# Substitutions in a nanobody designed against the Deinococcus nuclease inhibitor

Target, the nuclease inhibitor from Deinococcus: MLDVFASPPQGIQEAPHDPRLSAAGHQVALRAINLTCATDERSLMQELMRGLSVPLEATQSWDHLLAALTQPEQAERYGVLLQGYRDFCYRQRRLCDQMDAVLTEAQRILAAQNKQMYLLAAYAEADPKHF

Starting nanobody, numbered sequentially along the chain: QVQLQESGGGLVQAGDSLRLSCTTSGSDLSIYTMGWFRQAPGEEREFGASITSSGSTNYADSVKGRFTISRDNAKNTVYLQMNSLKAEDTAVYYCAAGLYDFRTGGPTYMYWGQGTQVTVSS

Backbone model:
């Protein structure tokens, strides 16, 4: 469980070494996104949709993903853990920028609904070394 | 907060062509559905054209065949190519950014530019 802030800071933050530990009395469920296998926009969007519980039969475009992430049925508070973030963004700068934009905009929209989506980038230290 | 900036408006003659541009700094427009709207003096703002993040387009009947919306995500820019302009096309043209709205089956626009004036004289 993630307990980083009373409300999420804007943008993607470095994950704590153990992001499930509570520091401020809040515990949130984490939804993990594995970026290590994402190689193009379609595969990235499918990993995002799968990890964020967006039905895969939904239209696979950025504006539809953004709309789905901000629907009223979304949980009041949860964390998104982006595994392999630094390597992915090095390999796929443009796609990384688009992902960052969608997630941070969704975070802002959810905040206006009094909802909290925490965005965390995992270091290799948070996963076993020698991947 | 996305701050949209339109450009390319001006005074032209009926029958002329004009291309409007819309961009922003610091935000990635490629994740939004983008639209062009217009408002003539004393009229309500009306839909002109839209383009989704995947490139699908939609046009109001009054401009279909004469206007073309397009986007260049590498330049973070959306365009409205306006051909065969008529006096009734005179309006302030607004760029807008939004997302799909499941309630309506279409876009809901969240961010608006300040507008650019297009004046078509006969």
């Amino acid at each position: 469980m993630l307990d980083v802030f009373a409300s999420p800071p804007q943008g993607i933050q470095e994950a704590p070494h153990d992001p499930r530990l509570s520091a401020a009395g809040h515990q949130v469920a984490l939804r993990a996104i594995n970026l290590t296998c994402a190689t193009d926009e379609r595969s990235l969007m499918q990993e995002l949709m799968r990890g964020l519980s967006v039905p895969l039969e939904a239209t696979q475009s950025w504006d539809h993903l953004l709309a789905a992430l901000t629907q009223p049925e979304q949980a009041e508070r949860y964390g998104v853990l982006l595994q392999g973030y630094r390597d992915f963004c090095y390999r796929q700068r443009r796609l990384c920028d688009q992902m960052d934009a969608v997630l941070t905009e969704a975070q802002r929209i959810l905040a206006a609904q009094n909802k909290q989506m925490y965005l965390l980038a995992a270091y290799a230290e948070a996963d076993p070394k020698h991947f | 907060q996305v701050q949209l900036q339109e450009s390319g408006g001006g005074l032209v003659q009926a029958g002329d062509s004009l291309r409007l541009s819309c961009t922003t700094s610091g935000s990635d427009l490629s994740i939004y559905t983008m639209g062009w709207f217009r408002q003539a003096p004393g009229e309500e703002r009306e839909f002109g054209a839209s383009i989704t993040s995947s490139g699908s387009t939609n046009y109001a009947d009054s401009v279909k065949g004469r206007f073309t919306i397009s986007r260049d995500n590498a330049k973070n820019t959306v365009y409205l190519q306006m051909n065969s302009l008529k006096a009734e096309d005179t309006a302030v043209y607004y760029c807008a950014a939004g997302l799909y709205d499941f309630r309506t089956g279409g876009p809901t626009y969240m961010y608006w530019g300040q507008g650019t004036q297009v004046t078509v004289s006969s």

All structures and effects were computed, with outcomes judged from interface scores rather than by experiment.

## 1. p.Tyr111His

The CDR3 substitution p.Tyr111His was inferior to the starting design by the score and was dropped. Binder Tyr111 had hydrogen-bonded to Glu105 and Arg108 on a target helix. Histidine kept only the bond to Glu105, probably because its shorter side chain could not span both partners.

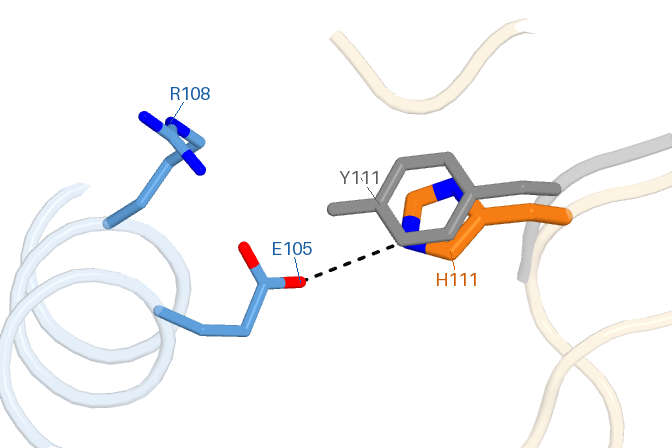
Close-up of p.Tyr111His, with the old side chain gray, the new one orange, and target Glu105 and Arg108 blue. Only one of the repeated predictions is pictured each time, with dashes for its possible hydrogen bonds; the text follows the consensus of the predictions, so the two can differ.

## 2. p.Thr52Glu

With p.Thr52Glu in CDR2, the nanobody was more likely to bind, by the model, and became the incumbent. Threonine had only grazed target Asp63, whereas glutamate brought a second negative charge close to it. That pairing is normally repulsive, so the contacts did not explain the gain.

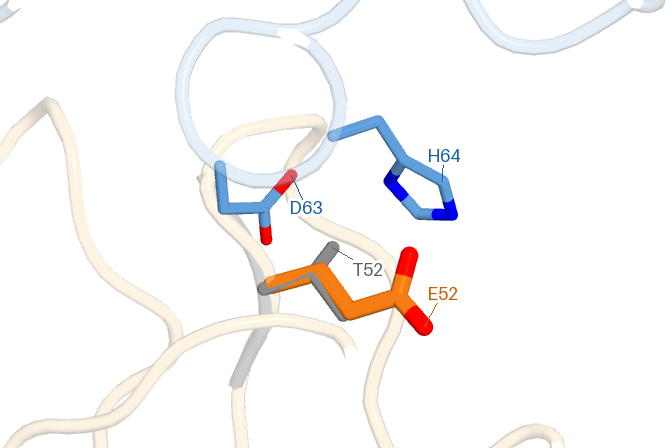
The p.Thr52Glu site with target Asp63 and His64.

## 3. p.Tyr111Glu

By the score, p.Tyr111Glu was far inferior to the incumbent. Glutamate made no stable contact in place of the hydrogen bonds to target Glu105 and Arg108, perhaps because it lacked reach and was repelled by Glu105. Binder Tyr32 also lost its packing against target Leu66 and Glu105, as did binder Met110 against Ile109.

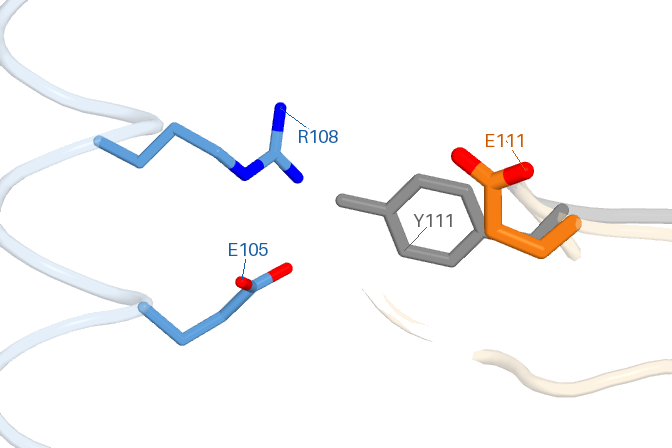
Target Glu105 and Arg108 beside p.Tyr111Glu.

## 4. p.Tyr32Arg

The CDR1 variant p.Tyr32Arg was far less likely to bind, by the model, and was discarded. Binder Tyr32 had rested against target Leu66 and Glu105 and hydrogen-bonded to the latter. With arginine, the nanobody could not be placed reliably, suggesting that a charge complementary to Glu105 was no replacement for the aromatic ring.

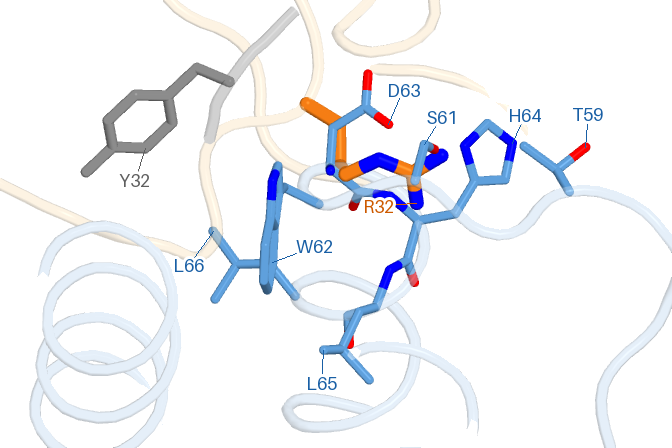
Variant p.Tyr32Arg overlaid on the incumbent's pose, with target Trp62, Asp63, His64 and Leu66.

## 5. p.Leu99Pro

In CDR3, p.Leu99Pro proved superior by the score and was carried forward. Proline lay against target Leu66 as leucine had, while binder Ser53 lost its hydrogen bond to the backbone of target Trp62. No new contact accounted for the gain, although proline may have restrained the loop in a useful shape.

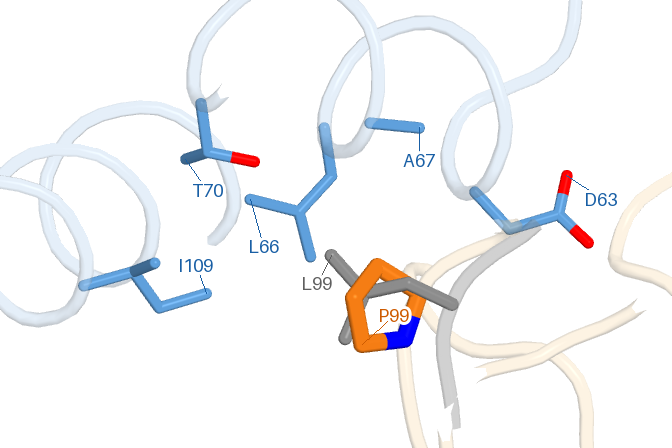
The p.Leu99Pro site among target Asp63, Leu66, Ala67, Thr70 and Ile109.

## 6. p.Thr33Leu + p.Pro99Thr + p.Phe102Tyr

The combination p.Thr33Leu + p.Pro99Thr + p.Phe102Tyr was superior by the score and replaced the incumbent. In CDR1, Leu33 traded threonine's hydrogen bond to target Asp63 for packing. In CDR3, Thr99 touched target Ala67 as well as Leu66. Tyr102 kept its ring against target Ala67, Ala68 and Gln71, and exchanged packing on His64 for a hydrogen bond to that residue's backbone.

Elsewhere, binder Ser30 gained a hydrogen bond to target Arg94, Ser53 recovered its bond to the target Trp62 backbone, and Ile31 lost its packing against target Glu105. No single substitution could be credited.

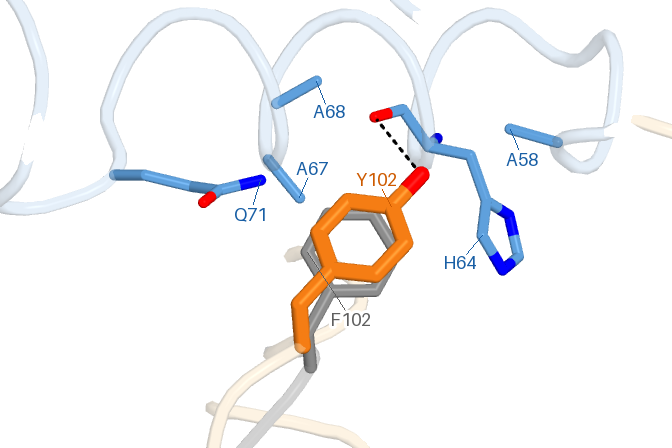
The p.Phe102Tyr substitution with target His64, Ala67, Ala68 and Gln71.

## 7. p.Leu33Gln

Variant p.Leu33Gln was about level with the incumbent by the score, so leucine stayed. Both side chains leaned on target Asp63, suggesting that this contact tolerated polar and nonpolar residues of similar size.

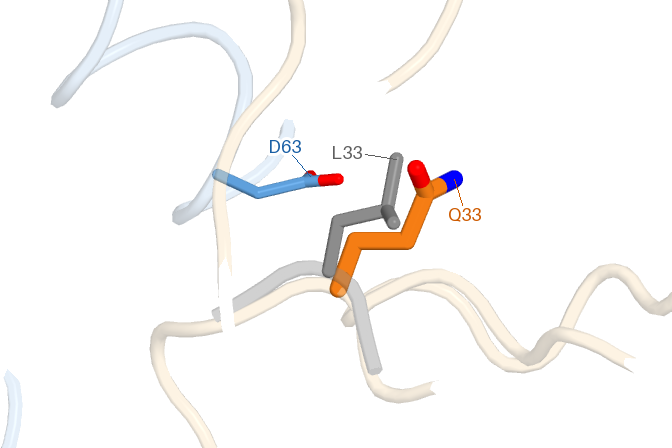
Target Asp63 beside p.Leu33Gln.

## 8. p.Glu52Tyr

By the model, p.Glu52Tyr left the nanobody about as likely to bind, and glutamate was retained. Tyrosine removed the like-charge pairing with target Asp63 and packed against Asp63 and His64. Since glutamate had surpassed threonine and tyrosine roughly matched glutamate, size may have mattered more here than charge.

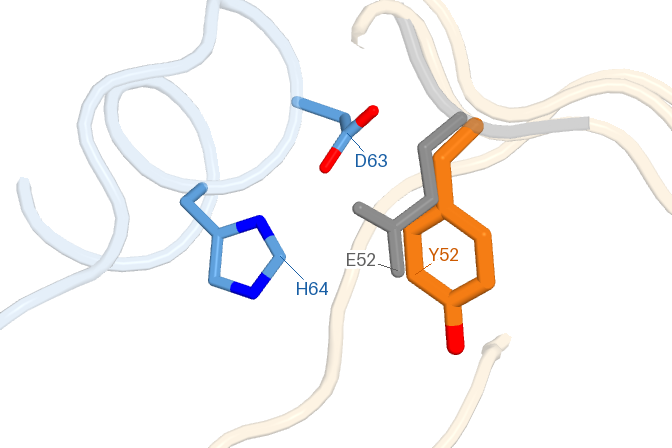
Close-up of p.Glu52Tyr with target Asp63 and His64.

## 9. p.Asp28Pro

The CDR1 substitution p.Asp28Pro was far inferior by the score and was not kept. A salt bridge to target Arg94 gave way to packing against Ala101. Binder Ser30 also lost its hydrogen bond to Arg94, and binder Ile31 lost its backbone bond to target Asp63 despite regaining contact with Glu105. Besides removing the charge, proline may have distorted the loop.

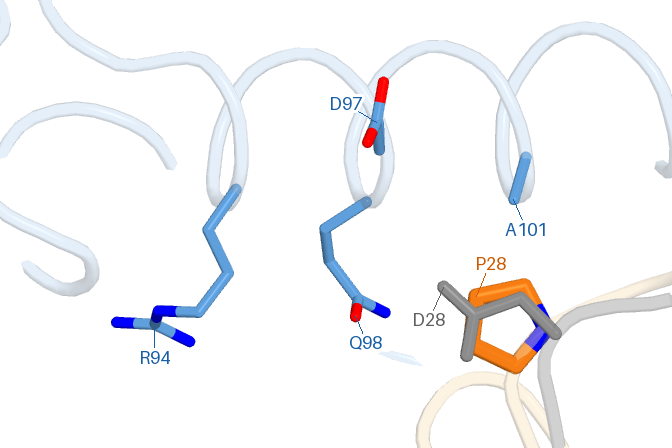
The p.Asp28Pro site with target Arg94, Asp97, Gln98 and Ala101.

## 10. p.Ser30Asn

With p.Ser30Asn, the design became much less likely to bind, by the model, and the incumbent stood. This CDR1 serine had hydrogen-bonded to the target's helical residues Arg94 and Gln98. Asparagine can also form hydrogen bonds, yet no dependable binding arrangement emerged, possibly because it was too large.

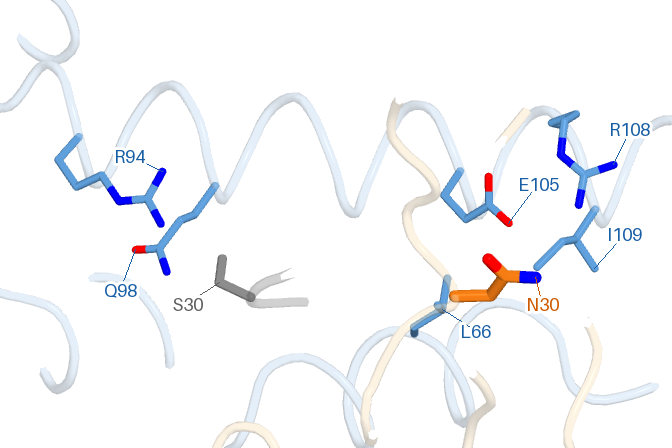
Variant p.Ser30Asn superposed on the incumbent's pose, with target residues including Arg94 and Gln98.

## 11. p.Ser30Tyr

The score placed p.Ser30Tyr far below the incumbent, and serine remained. The model found no convincing placement from which to read new contacts. Together with the asparagine result, this suggested that bonding to target Arg94 and Gln98 called for a small side chain, not merely a hydroxyl group.

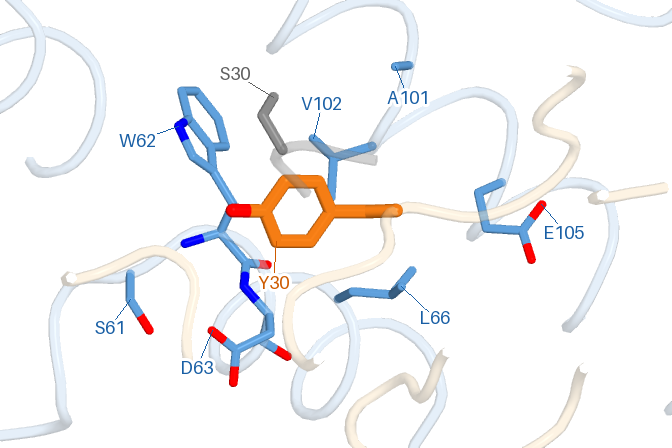
Variant p.Ser30Tyr laid onto the incumbent's pose, with target Trp62, Asp63, Ala101, Val102 and Glu105.

## 12. p.Leu33Val + p.Tyr102Phe + p.Tyr111Asp

Together, p.Leu33Val + p.Tyr102Phe + p.Tyr111Asp were inferior by the score, and none was adopted. Binder Val33 only brushed target Asp63. Phe102 kept its packing against target Ala67, Ala68 and Gln71 but lacked the hydroxyl to bond to the His64 backbone. Asp111 gave up tyrosine's contacts with target Glu105 and Arg108 and found no lasting partner.

Binder Ser53 also lost its backbone hydrogen bond to target Asp63, and binder Thr99 and Met110 came away from target Leu66 and Ile109, respectively, while binder Asp28 gained packing against Ala101. Earlier variants made the loss of Tyr111 a plausible cause, but the effects were not separated.

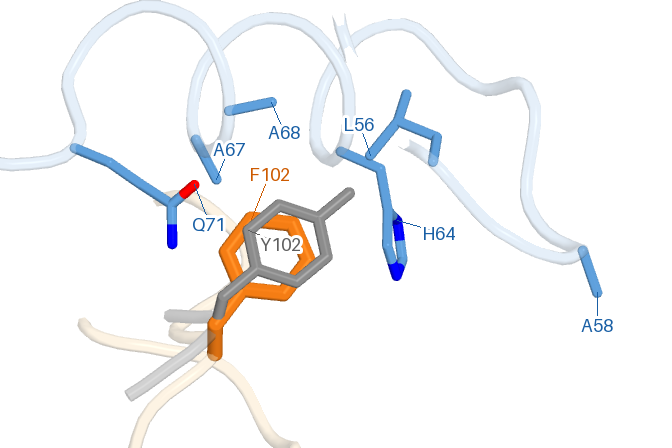
The p.Tyr102Phe substitution with target His64, Ala67, Ala68 and Gln71.

## 13. p.Met110Ile

The CDR3 variant p.Met110Ile was more likely to bind, by the model, and became the incumbent. Methionine had packed against target Ile109, whereas isoleucine only skimmed Glu105, Arg108 and Ile109. Binder Tyr100, however, gained a hydrogen bond to target Asp63, so the branched side chain may have helped indirectly by adjusting the loop.

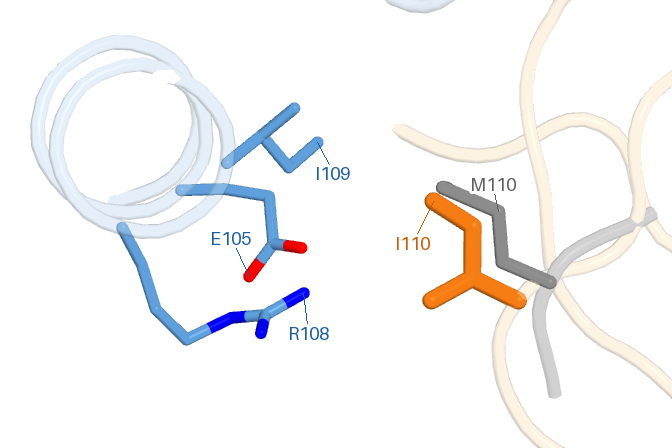
Target Glu105, Arg108 and Ile109 around p.Met110Ile.

## 14. p.Tyr111Gly

Introducing p.Tyr111Gly gave a design far inferior by the score, and tyrosine was kept. Lacking a side chain, glycine lost both the hydrogen bonds and the packing with target Glu105 and Arg108. Binder Tyr100 also parted from target Asp63, and binder Arg103 lost its salt bridge to Glu73 in a target loop. Contacts gained by binder Leu33 with Asp63 and by binder Tyr102 with His64 evidently did not compensate.

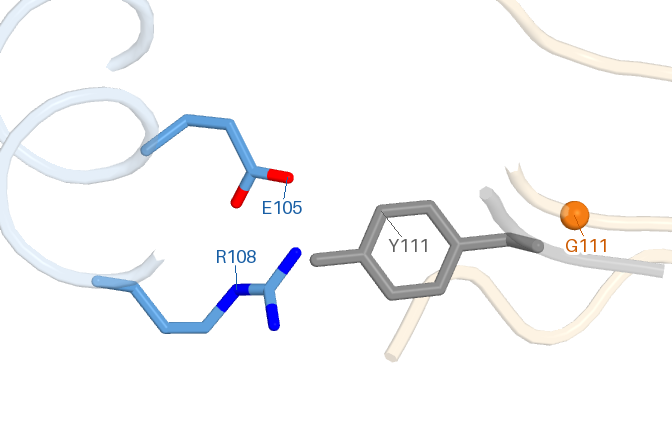
Close-up of p.Tyr111Gly with target Glu105 and Arg108.

## 15. p.Ile31Pro

By the model, p.Ile31Pro in CDR1 made binding far less likely, and it was rejected. Isoleucine had nestled among target Trp62, Gln98, Ala101, Val102 and Glu105 while forming a backbone-to-backbone hydrogen bond with Asp63. The proline variant yielded no trustworthy complex, perhaps because its ring filled that site poorly and constrained the backbone.

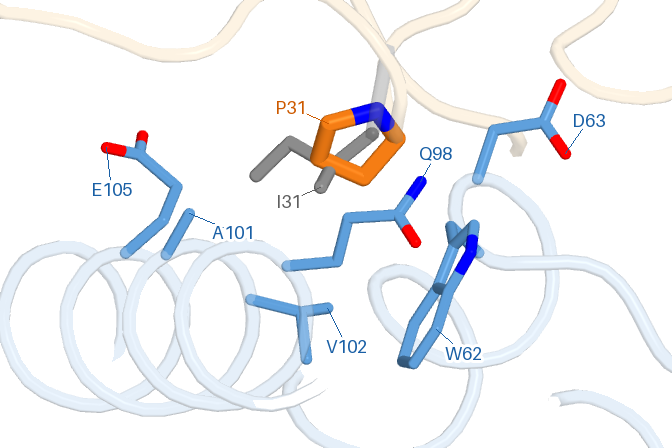
Variant p.Ile31Pro overlaid on the incumbent's pose, with target Trp62, Asp63, Gln98, Ala101, Val102 and Glu105.

## 16. p.Asp28Phe

Variant p.Asp28Phe was far inferior by the score, leaving the incumbent unchanged. Phenylalanine could not reproduce the salt bridge to target Arg94, and the nanobody's position became uncertain. As with proline, the lost charge was a likely contributor, here perhaps compounded by bulk.

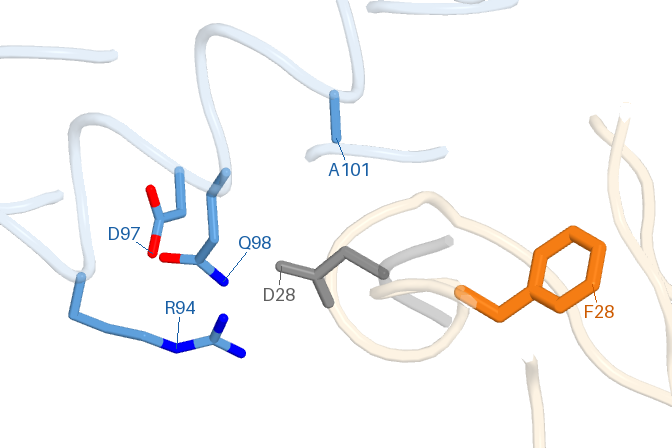
Variant p.Asp28Phe superposed on the incumbent's pose, with target Arg94, Asp97, Gln98 and Ala101.

## Final design and predicted preferences

The best design was variant 13, carrying p.Thr33Leu + p.Thr52Glu + p.Leu99Thr + p.Phe102Tyr + p.Met110Ile. It was far superior to the start by the score, and its interface was predicted with confidence.

Final sequence: QVQLQESGGGLVQAGDSLRLSCTTSGSDLSIYLMGWFRQAPGEEREFGASIESSGSTNYADSVKGRFTISRDNAKNTVYLQMNSLKAEDTAVYYCAAGTYDYRTGGPTYIYWGQGTQVTVSS

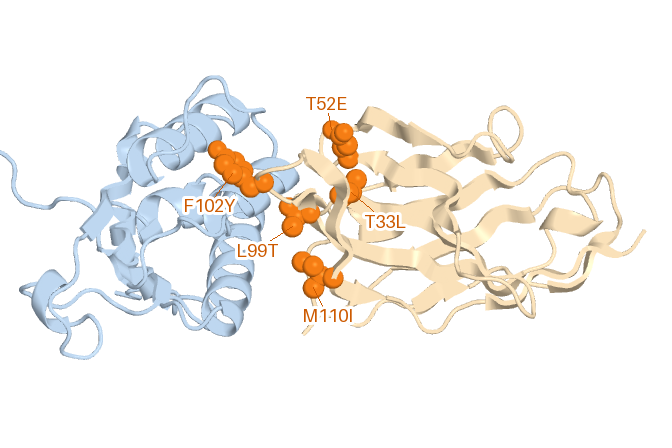
The whole final complex, with the target pale blue, the binder pale orange and side chains differing from the start as orange spheres.

The predictions favored preserving four binder residues in CDR1: acidic Asp28 opposite target Arg94, small polar Ser30 bonding to Arg94 and Gln98, hydrophobic Ile31 against Trp62, Ala101 and Val102, and aromatic Tyr32 against Leu66 and Glu105. In CDR3 they favored Tyr111, which both packed against and hydrogen-bonded to target Glu105 and Arg108.

Around target Asp63, the modelled interface drew hydrogen bonds from binder Ser53, Thr99 and Tyr100. An aromatic ring at binder position 102 covered target Ala67, Ala68 and Gln71, and binder Arg103 paired with target Glu73, although none of these five residues was tested in isolation. Binder positions 33, 52, 99 and 110 allowed change, with leucine or glutamine accepted at 33, glutamate or tyrosine at 52, proline or threonine at 99, and isoleucine preferred to methionine at 110.

The predictions disfavored replacing the acid at binder position 28 with a nonpolar residue, enlarging Ser30, placing proline at 31 or arginine at 32, and exchanging Tyr111 for a smaller or acidic residue.